# Building a Binder Face Against a Response Regulator Receiver Domain

## The target and its site

The target is a response regulator receiver protein from Anaerolinea, and the sequence used here may be only one domain of it. Receiver domains are signalling modules that are switched by phosphorylation of an aspartate. The binder is a minibinder of 67 residues with three helices.

Target sequence: MMKIMLVDDDRTMQAILKTLLEMDKHQVVLWDGTSESDIFAQIVQEMPDLILLDYYLRDRNGIEIVKQLRQEPQTSHIRVIMTSGQYLRDECLEAGADAFLLKPYMPDELLRLLHQVQQNG

Starting binder sequence: SAQKRIDALLLELVKAIETLSREEFDRKYDETEREIARIDLEDYGRPIPQQYRMLRWIRRRFRRRLQ

Predicted complex (target, then binder):
Amino acid sequence: MMKIMLVDDDRTMQAILKTLLEMDKHQVVLWDGTSESDIFAQIVQEMPDLILLDYYLRDRNGIEIVKQLRQEPQTSHIRVIMTSGQYLRDECLEAGADAFLLKPYMPDELLRLLHQVQQNG
Amino acid sequence: SAQKRIDALLLELVKAIETLSREEFDRKYDETEREIARIDLEDYGRPIPQQYRMLRWIRRRFRRRLQ
Repeated sequence: MMKIMLVDDDRTMQAILKTLLEMDKHQVVLWDGTSESDIFAQIVQEMPDLILLDYYLRDRNGIEIVKQLRQEPQTSHIRVIMTSGQYLRDECLEAGADAFLLKPYMPDELLRLLHQVQQNG
Repeated sequence: SAQKRIDALLLELVKAIETLSREEFDRKYDETEREIARIDLEDYGRPIPQQYRMLRWIRRRFRRRLQ
């Protein structure tokens, strides 16, 4: 069981993922999606075990978030899986992500990756 | 939007995994699949592979519930 934060501006997909992850006994927190919220500030407030982070977030790149998490001691341990419809695996891993999922992916691919990331930490 | 409509249909079906009888689920599954096909045809007639893979996964998860 992990506390997983979903950072994606597609609210319907977040609800689907939340339901699926909760069926597998995870605690799920959704990014609130407002322009007034600093994503980093919410991550620090929630202190999740893992973040599922979309590469494209409105007016910023998820890479920037990963780099910021790795630079701060209090968040440098948080596991990050990045997702995108474009193949950006090497770029995401270089920035500090623990894994990458290319969309479209199957629920079992995500669940397997979650177990893998949990084991390697 | 078409994607949002499809996501909502899938969410309803996921929620049904734990609650519907076999007959109720089969009817809801078939209707969901047909409605997604109608939405795809309206939008461009192009299949969106992720949603059909998700449909098959949901059906397998439901069948595990019955065991």

The site on the target combines two stretches of chain. One runs from Asp10 in a loop into a helix carrying Thr12, Met13, Ala15, Ile16, Thr19, Leu20, Met23 and Asp24. The other begins in a loop with Pro104, Tyr105 and Met106 and continues into a helix with Pro107, Asp108, Glu109 and Leu111. The surface is therefore mixed: greasy side chains such as methionine, leucine and isoleucine lie among several acidic ones.

Nothing here was tested at the bench; the structures and the effects on binding all come from a model's predictions. For the starting design, the model gives no pose it trusts, so its contacts cannot be described. The starting design is the first baseline, and each later design is compared with the best one so far.

## The first helix: Leu11 and Asp7

The first design carries L11N, in helix 1 of the binder. The substitution trades a greasy side chain for a polar one of similar size. What Leu11 touches in the baseline is unknown. The design comes out level with the baseline in the prediction, and the baseline stays. Asn11 has no trustworthy pose either, so the contacts offer no explanation.

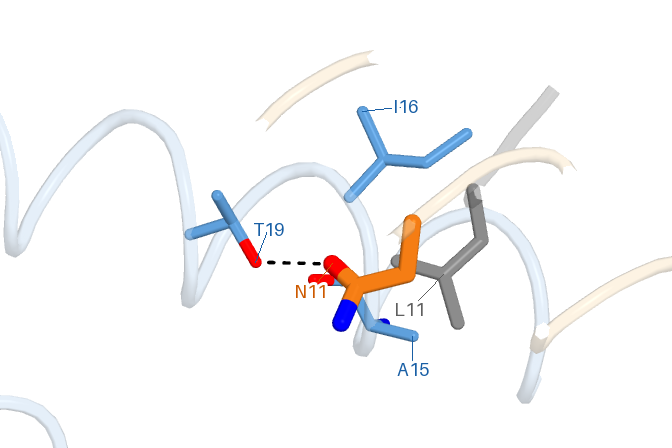
Close-up of L11N, with the old side chain in gray, the new one in orange and the target's Ala15, Ile16 and Thr19 in blue. Only one of the repeated predictions is pictured each time, with dashes for its possible hydrogen bonds; the discussion ignores those that don't recur across predictions.

The next design combines D7N + R61K. Asp7 sits early in helix 1, and asparagine removes its negative charge. Arg61 sits in helix 3, and lysine keeps its positive charge on a different side chain. Neither old residue has a known partner on the target. Again the design scores about even with the baseline, which is kept. With no reliable pose before or after, the result says little about either position.

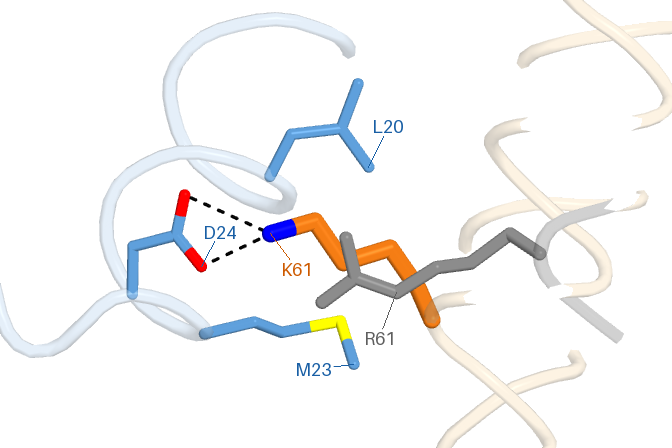
Close-up of R61K beside the target's Leu20, Met23 and Asp24.

## The third helix: positions 50, 51 and 57

Q50L + W57R places both substitutions in helix 3 of the binder. The first replaces a polar side chain with a greasy one; the second replaces a large aromatic ring system with a charged, flexible chain. The baseline contacts are still unknown. This design comes out behind in the prediction, by a plain margin, and is set aside. No trusted pose appears, so the loss can be assigned to neither substitution.

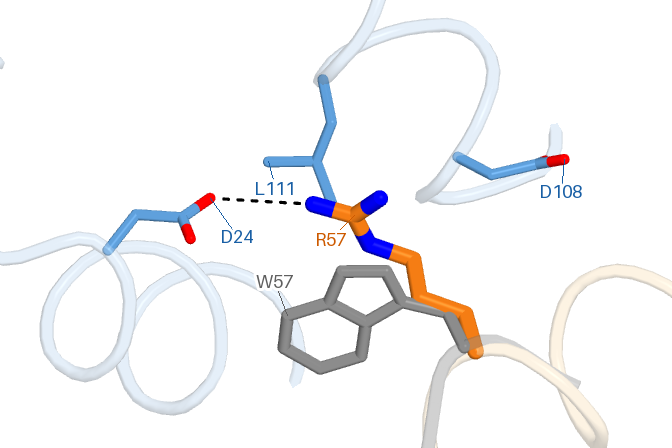
Close-up of W57R, with the old binder laid onto the new pose, beside the target's Asp24, Asp108 and Leu111.

Q50R + Q51H changes two neighbours in the same helix. Two neutral, polar glutamines give way to a positively charged arginine and an aromatic histidine. This design far outperforms the baseline in silico, and both substitutions are carried forward. The model now offers a confident pose, in which the binder's Arg50 and His51 both lie against the target's Met106. A likely reason is that the longer arginine and the histidine ring give this methionine more surface to rest on, though the pair was never split, so neither can be credited alone.

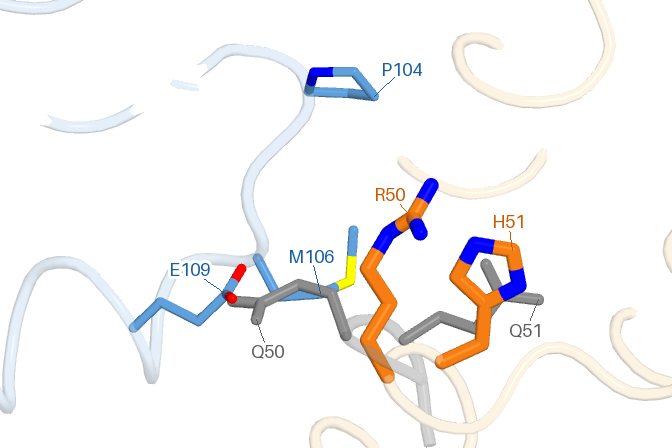
Close-up of Q50R + Q51H, with the old binder laid onto the new pose, beside the target's Pro104, Met106 and Glu109.

From this baseline, the next design makes H51E + W57G. His51 touches the target's Met106, while Trp57 covers Leu20, Asp108 and Leu111. Glutamate brings a negative charge, and glycine has no side chain beyond a hydrogen. The design is expected to reduce affinity by a large margin, and the baseline stands. The confident pose is gone. Losing the broad tryptophan surface probably contributes, but the two substitutions came together and their shares are unknown.

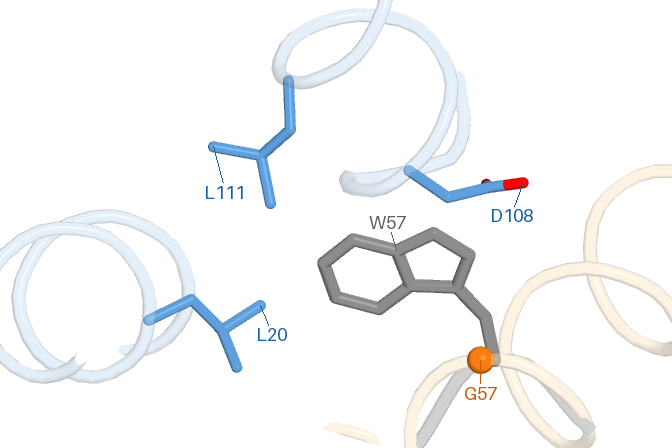
Close-up of W57G, with the variant laid onto the earlier design's pose, beside the target's Leu20, Asp108 and Leu111.

## Position 7, facing Asp10 and the Met106 loop

D7Y returns to helix 1. In the baseline, the binder's Asp7 lies close to the target's Asp10, and the two carry like charges. Tyrosine is neutral, larger and aromatic. The design scores far above the baseline and becomes the new one, so Tyr7 is carried forward with Arg50 and His51. Tyr7 now rests against the target's Asp10, Thr12, Met13 and Met106 and hydrogen-bonds to the backbone of Tyr105. Elsewhere, the binder's Glu18 gains contact with Met23. The gain plausibly comes from replacing a repelling charge with a ring that can cover this mixed surface.

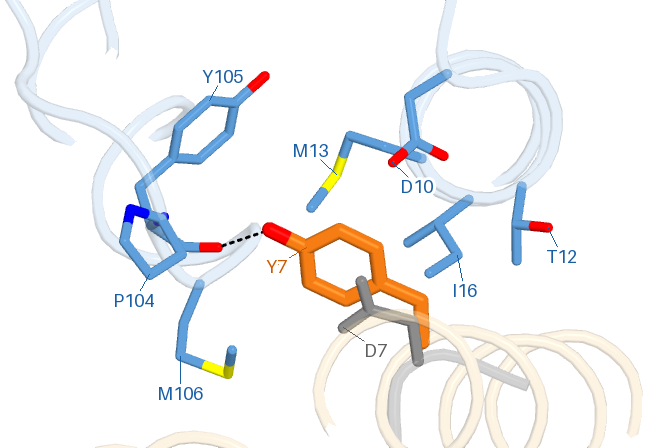
Close-up of D7Y beside the target's Asp10, Thr12, Met13, Ile16, Pro104, Tyr105 and Met106.

## Arg53 and Val14, on two helices

R53Q tests a helix 3 residue of the binder that forms salt bridges with the target's Asp108 and Glu109 and also lies along Glu109. Glutamine is polar but uncharged. The design falls far behind in the prediction, so Arg53 remains. No trusted pose survives. The simplest inference is that a neutral side chain cannot replace the charge pairing with two acids.

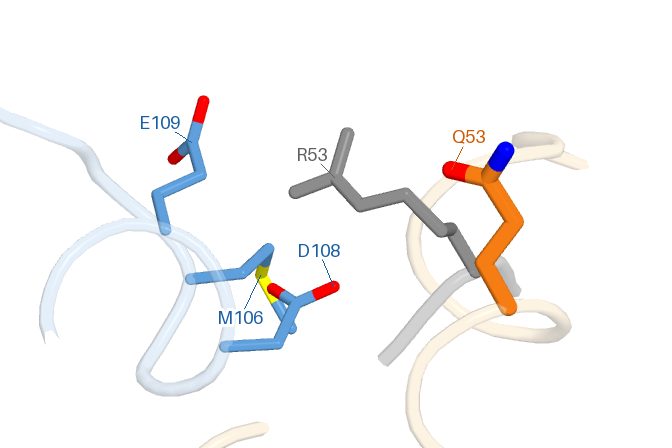
Close-up of R53Q beside the target's Met106, Asp108 and Glu109.

V14W enlarges a helix 1 residue. The binder's Val14 nestles against the target's Thr19 and Leu20, and tryptophan is far bulkier. This design underperforms heavily in silico and is not kept. Here too the confident pose is lost, perhaps because the space that suits valine cannot take so large a side chain.

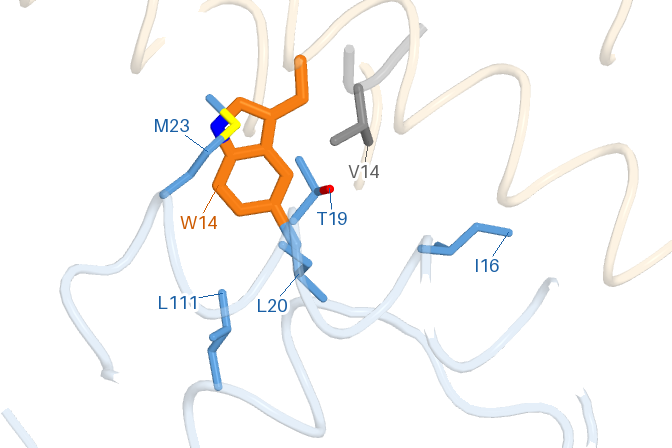
Close-up of V14W beside the target's Ile16, Thr19, Leu20, Met23 and Leu111.

V14I + D40E makes a gentler change at the same position, adding one carbon, and also lengthens an acidic residue in helix 2. Asp40 has no lasting contact with the target. The design scores below the baseline, by a plain but not drastic margin, and Val14 and Asp40 stay. Ile14 keeps Thr19 and Leu20 and adds Ile16, while Glu40 still touches nothing steadily. The contacts do not explain the loss.

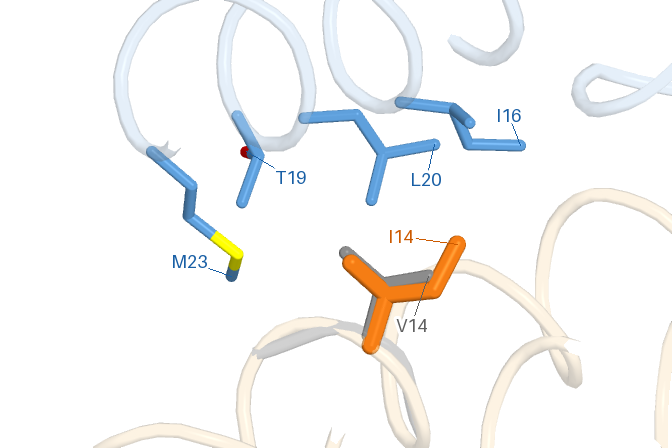
Close-up of V14I beside the target's Ile16, Thr19, Leu20 and Met23.

## Position 7 and its neighbour Ala8

Y7R replaces the baseline's tyrosine, with its contacts to Asp10, Thr12, Met13 and Met106 and its hydrogen bond to the Tyr105 backbone, by a positively charged side chain. The design is expected to reduce affinity greatly, and Tyr7 is retained. Arg7 does form a salt bridge with the target's Asp10 and still touches Thr12 and Met13, but it gives up Met106 and the hydrogen bond. One possible reason is that holding a charge against partly greasy surface costs more than the salt bridge repays.

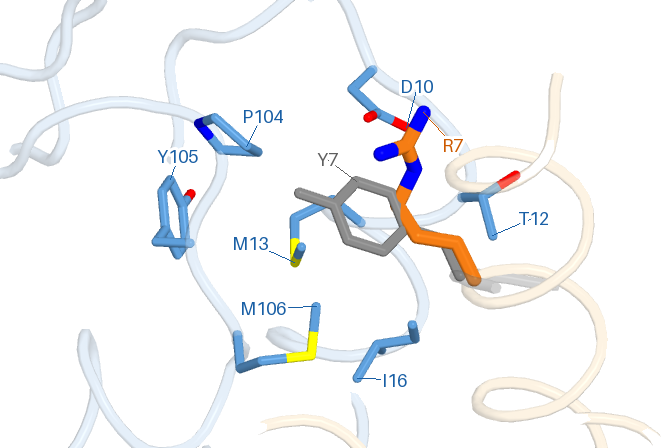
Close-up of Y7R beside the target's Asp10, Thr12, Met13, Ile16, Pro104, Tyr105 and Met106.

A8L alters the next residue along. The binder's Ala8 makes only a glancing contact with the target's Thr12, and leucine offers a larger greasy side chain. The design is on a par with the baseline in the prediction, so alanine stays. Leu8 meets Thr12 more fully, yet greasy surface set against a small, partly polar threonine may add little.

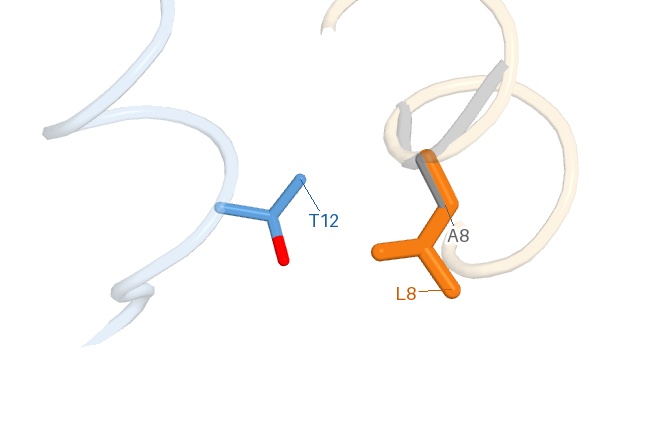
Close-up of A8L beside the target's Thr12.

## The basic residues of helix 3

R53L + R61I removes two positive charges from the binder at once. Arg53 holds its salt bridges to the target's Asp108 and Glu109, and Arg61 holds one to Asp24. Both replacements are greasy. The design scores far below the baseline, and both arginines stay. Neither new residue has a trusted pose. Lost charge pairing is the likely cause, although this design cannot show how much Arg61 matters by itself.

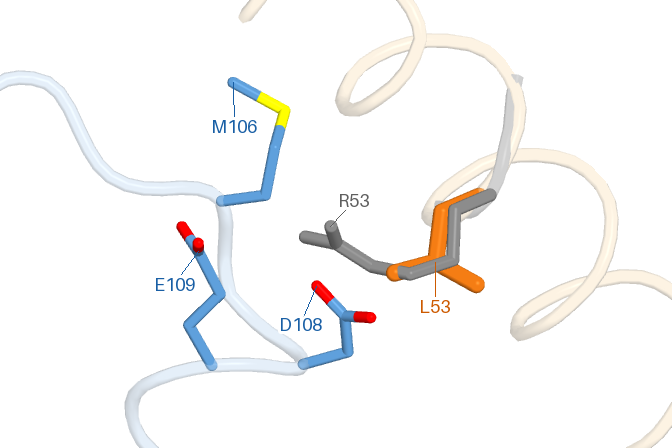
Close-up of R53L, with the variant laid onto the earlier design's pose, beside the target's Met106, Asp108 and Glu109.

## Position 7 and its partner Met54

Y7P puts a small, rigid ring where the baseline's Tyr7 reaches Asp10, Thr12, Met13, Met106 and the Tyr105 backbone. It comes out far behind in the prediction, and the baseline is unchanged. Pro7 only grazes the target's Thr12 and Ile16, and the binder's Glu18 loses Met23. Proline is probably too small to cover what tyrosine covers.

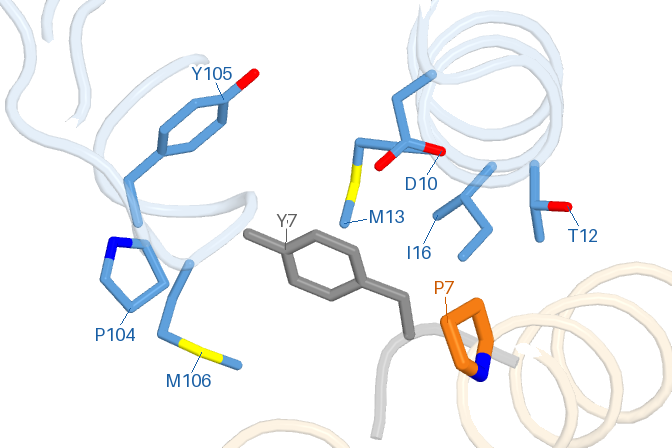
Close-up of Y7P beside the target's Asp10, Thr12, Met13, Ile16, Pro104, Tyr105 and Met106.

Y7L swaps the same tyrosine for a greasy side chain with no ring and no hydroxyl. The design matches the baseline closely in silico, and the baseline is kept. Leu7 touches the target's Thr12, Met13, Ile16 and Pro107. The binder's Gln3 now hydrogen-bonds to the Tyr105 backbone, while Arg50 loses its hydrogen bond to the Pro104 backbone. Leucine's greasy contacts, helped by this exchange, may make up for what tyrosine supplied.

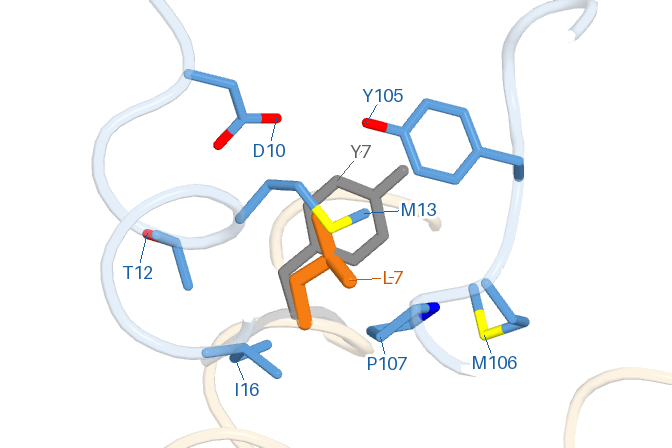
Close-up of Y7L beside the target's Asp10, Thr12, Met13, Ile16, Tyr105, Met106 and Pro107.

Y7F + M54I keeps the ring at position 7 but drops its hydroxyl, and also changes Met54 in helix 3, which touches the target's Met106, Pro107 and Asp108. The design underperforms by a wide margin, and both old residues stay. Phe7 touches Thr12, Met13 and Ile16, without the hydrogen bond; Ile54 keeps only Met106. Since leucine also lacks a hydroxyl and holds level, that loss alone is a weak explanation. The shorter reach of Ile54 may matter, but the pair was not separated.

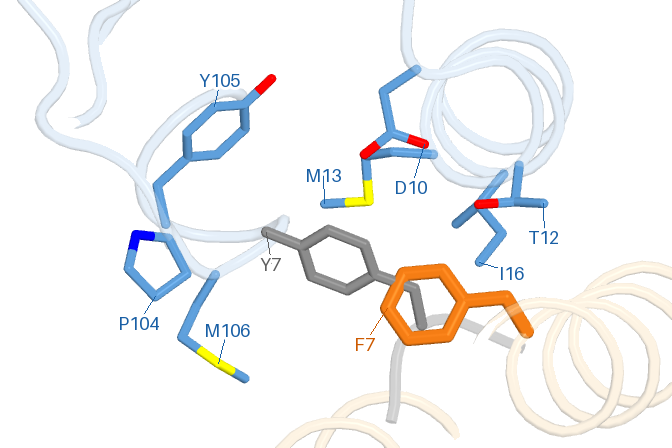
Close-up of Y7F beside the target's Asp10, Thr12, Met13, Ile16, Pro104, Tyr105 and Met106.

Y7N + R53V replaces Tyr7 with a small polar side chain and Arg53, with its salt bridges to Asp108 and Glu109, with a small greasy one. The design is expected to reduce affinity sharply and is not adopted. Neither new residue has a confident pose. Losing the charge at position 53 fits the result of R53Q, while the part played by Asn7 remains open.

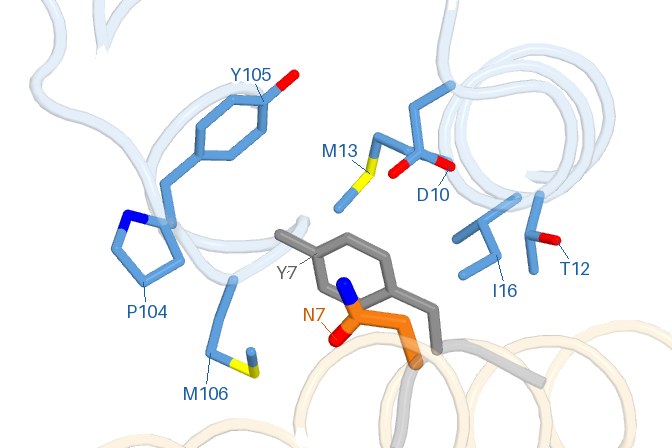
Close-up of Y7N, with the variant laid onto the earlier design's pose, beside the target's Asp10, Thr12, Met13, Ile16, Pro104, Tyr105 and Met106.

## The assembled interface

The overall best is the design carrying D7Y + Q50R + Q51H, which scores far above the starting design in the prediction.

Final binder sequence: SAQKRIYALLLELVKAIETLSREEFDRKYDETEREIARIDLEDYGRPIPRHYRMLRWIRRRFRRRLQ

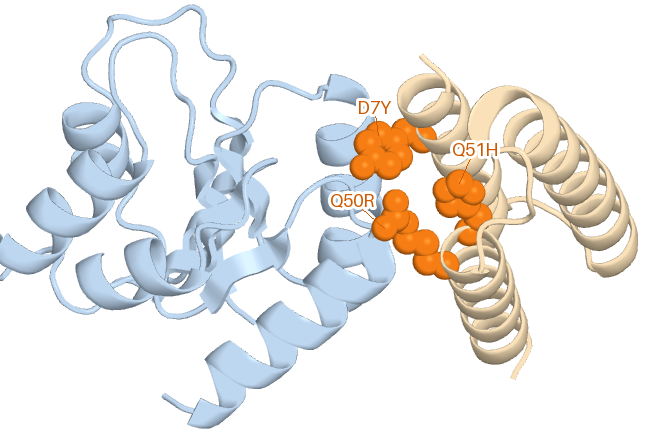
The whole final complex, with the target in pale blue, the binder in pale orange and the side chains that differ from the start as orange spheres.

## What this target wants from a binder

The predictions favor a two-helix face. On helix 1, position 7 suits a neutral side chain that can cover Thr12 and Met13: tyrosine and leucine rank alike, while aspartate, arginine and proline fall far behind. Position 14 favors valine; tryptophan appears too large, and isoleucine remains unsettled because it was tried only alongside D40E. Position 8 tolerates either alanine or leucine.

On helix 3, position 53 has the clearest need: a positive charge facing Asp108 and Glu109. Arg61 probably does similar work at Asp24, but its loss was tested only together with that of Arg53. Arg50 and His51 are favored as a pair beside Met106. Trp57 and Met54 look worth keeping for their broad contacts, though every change to them came with another substitution. The things to avoid are negative charge near Asp10, neutral replacements for Arg53 and excess bulk at position 14.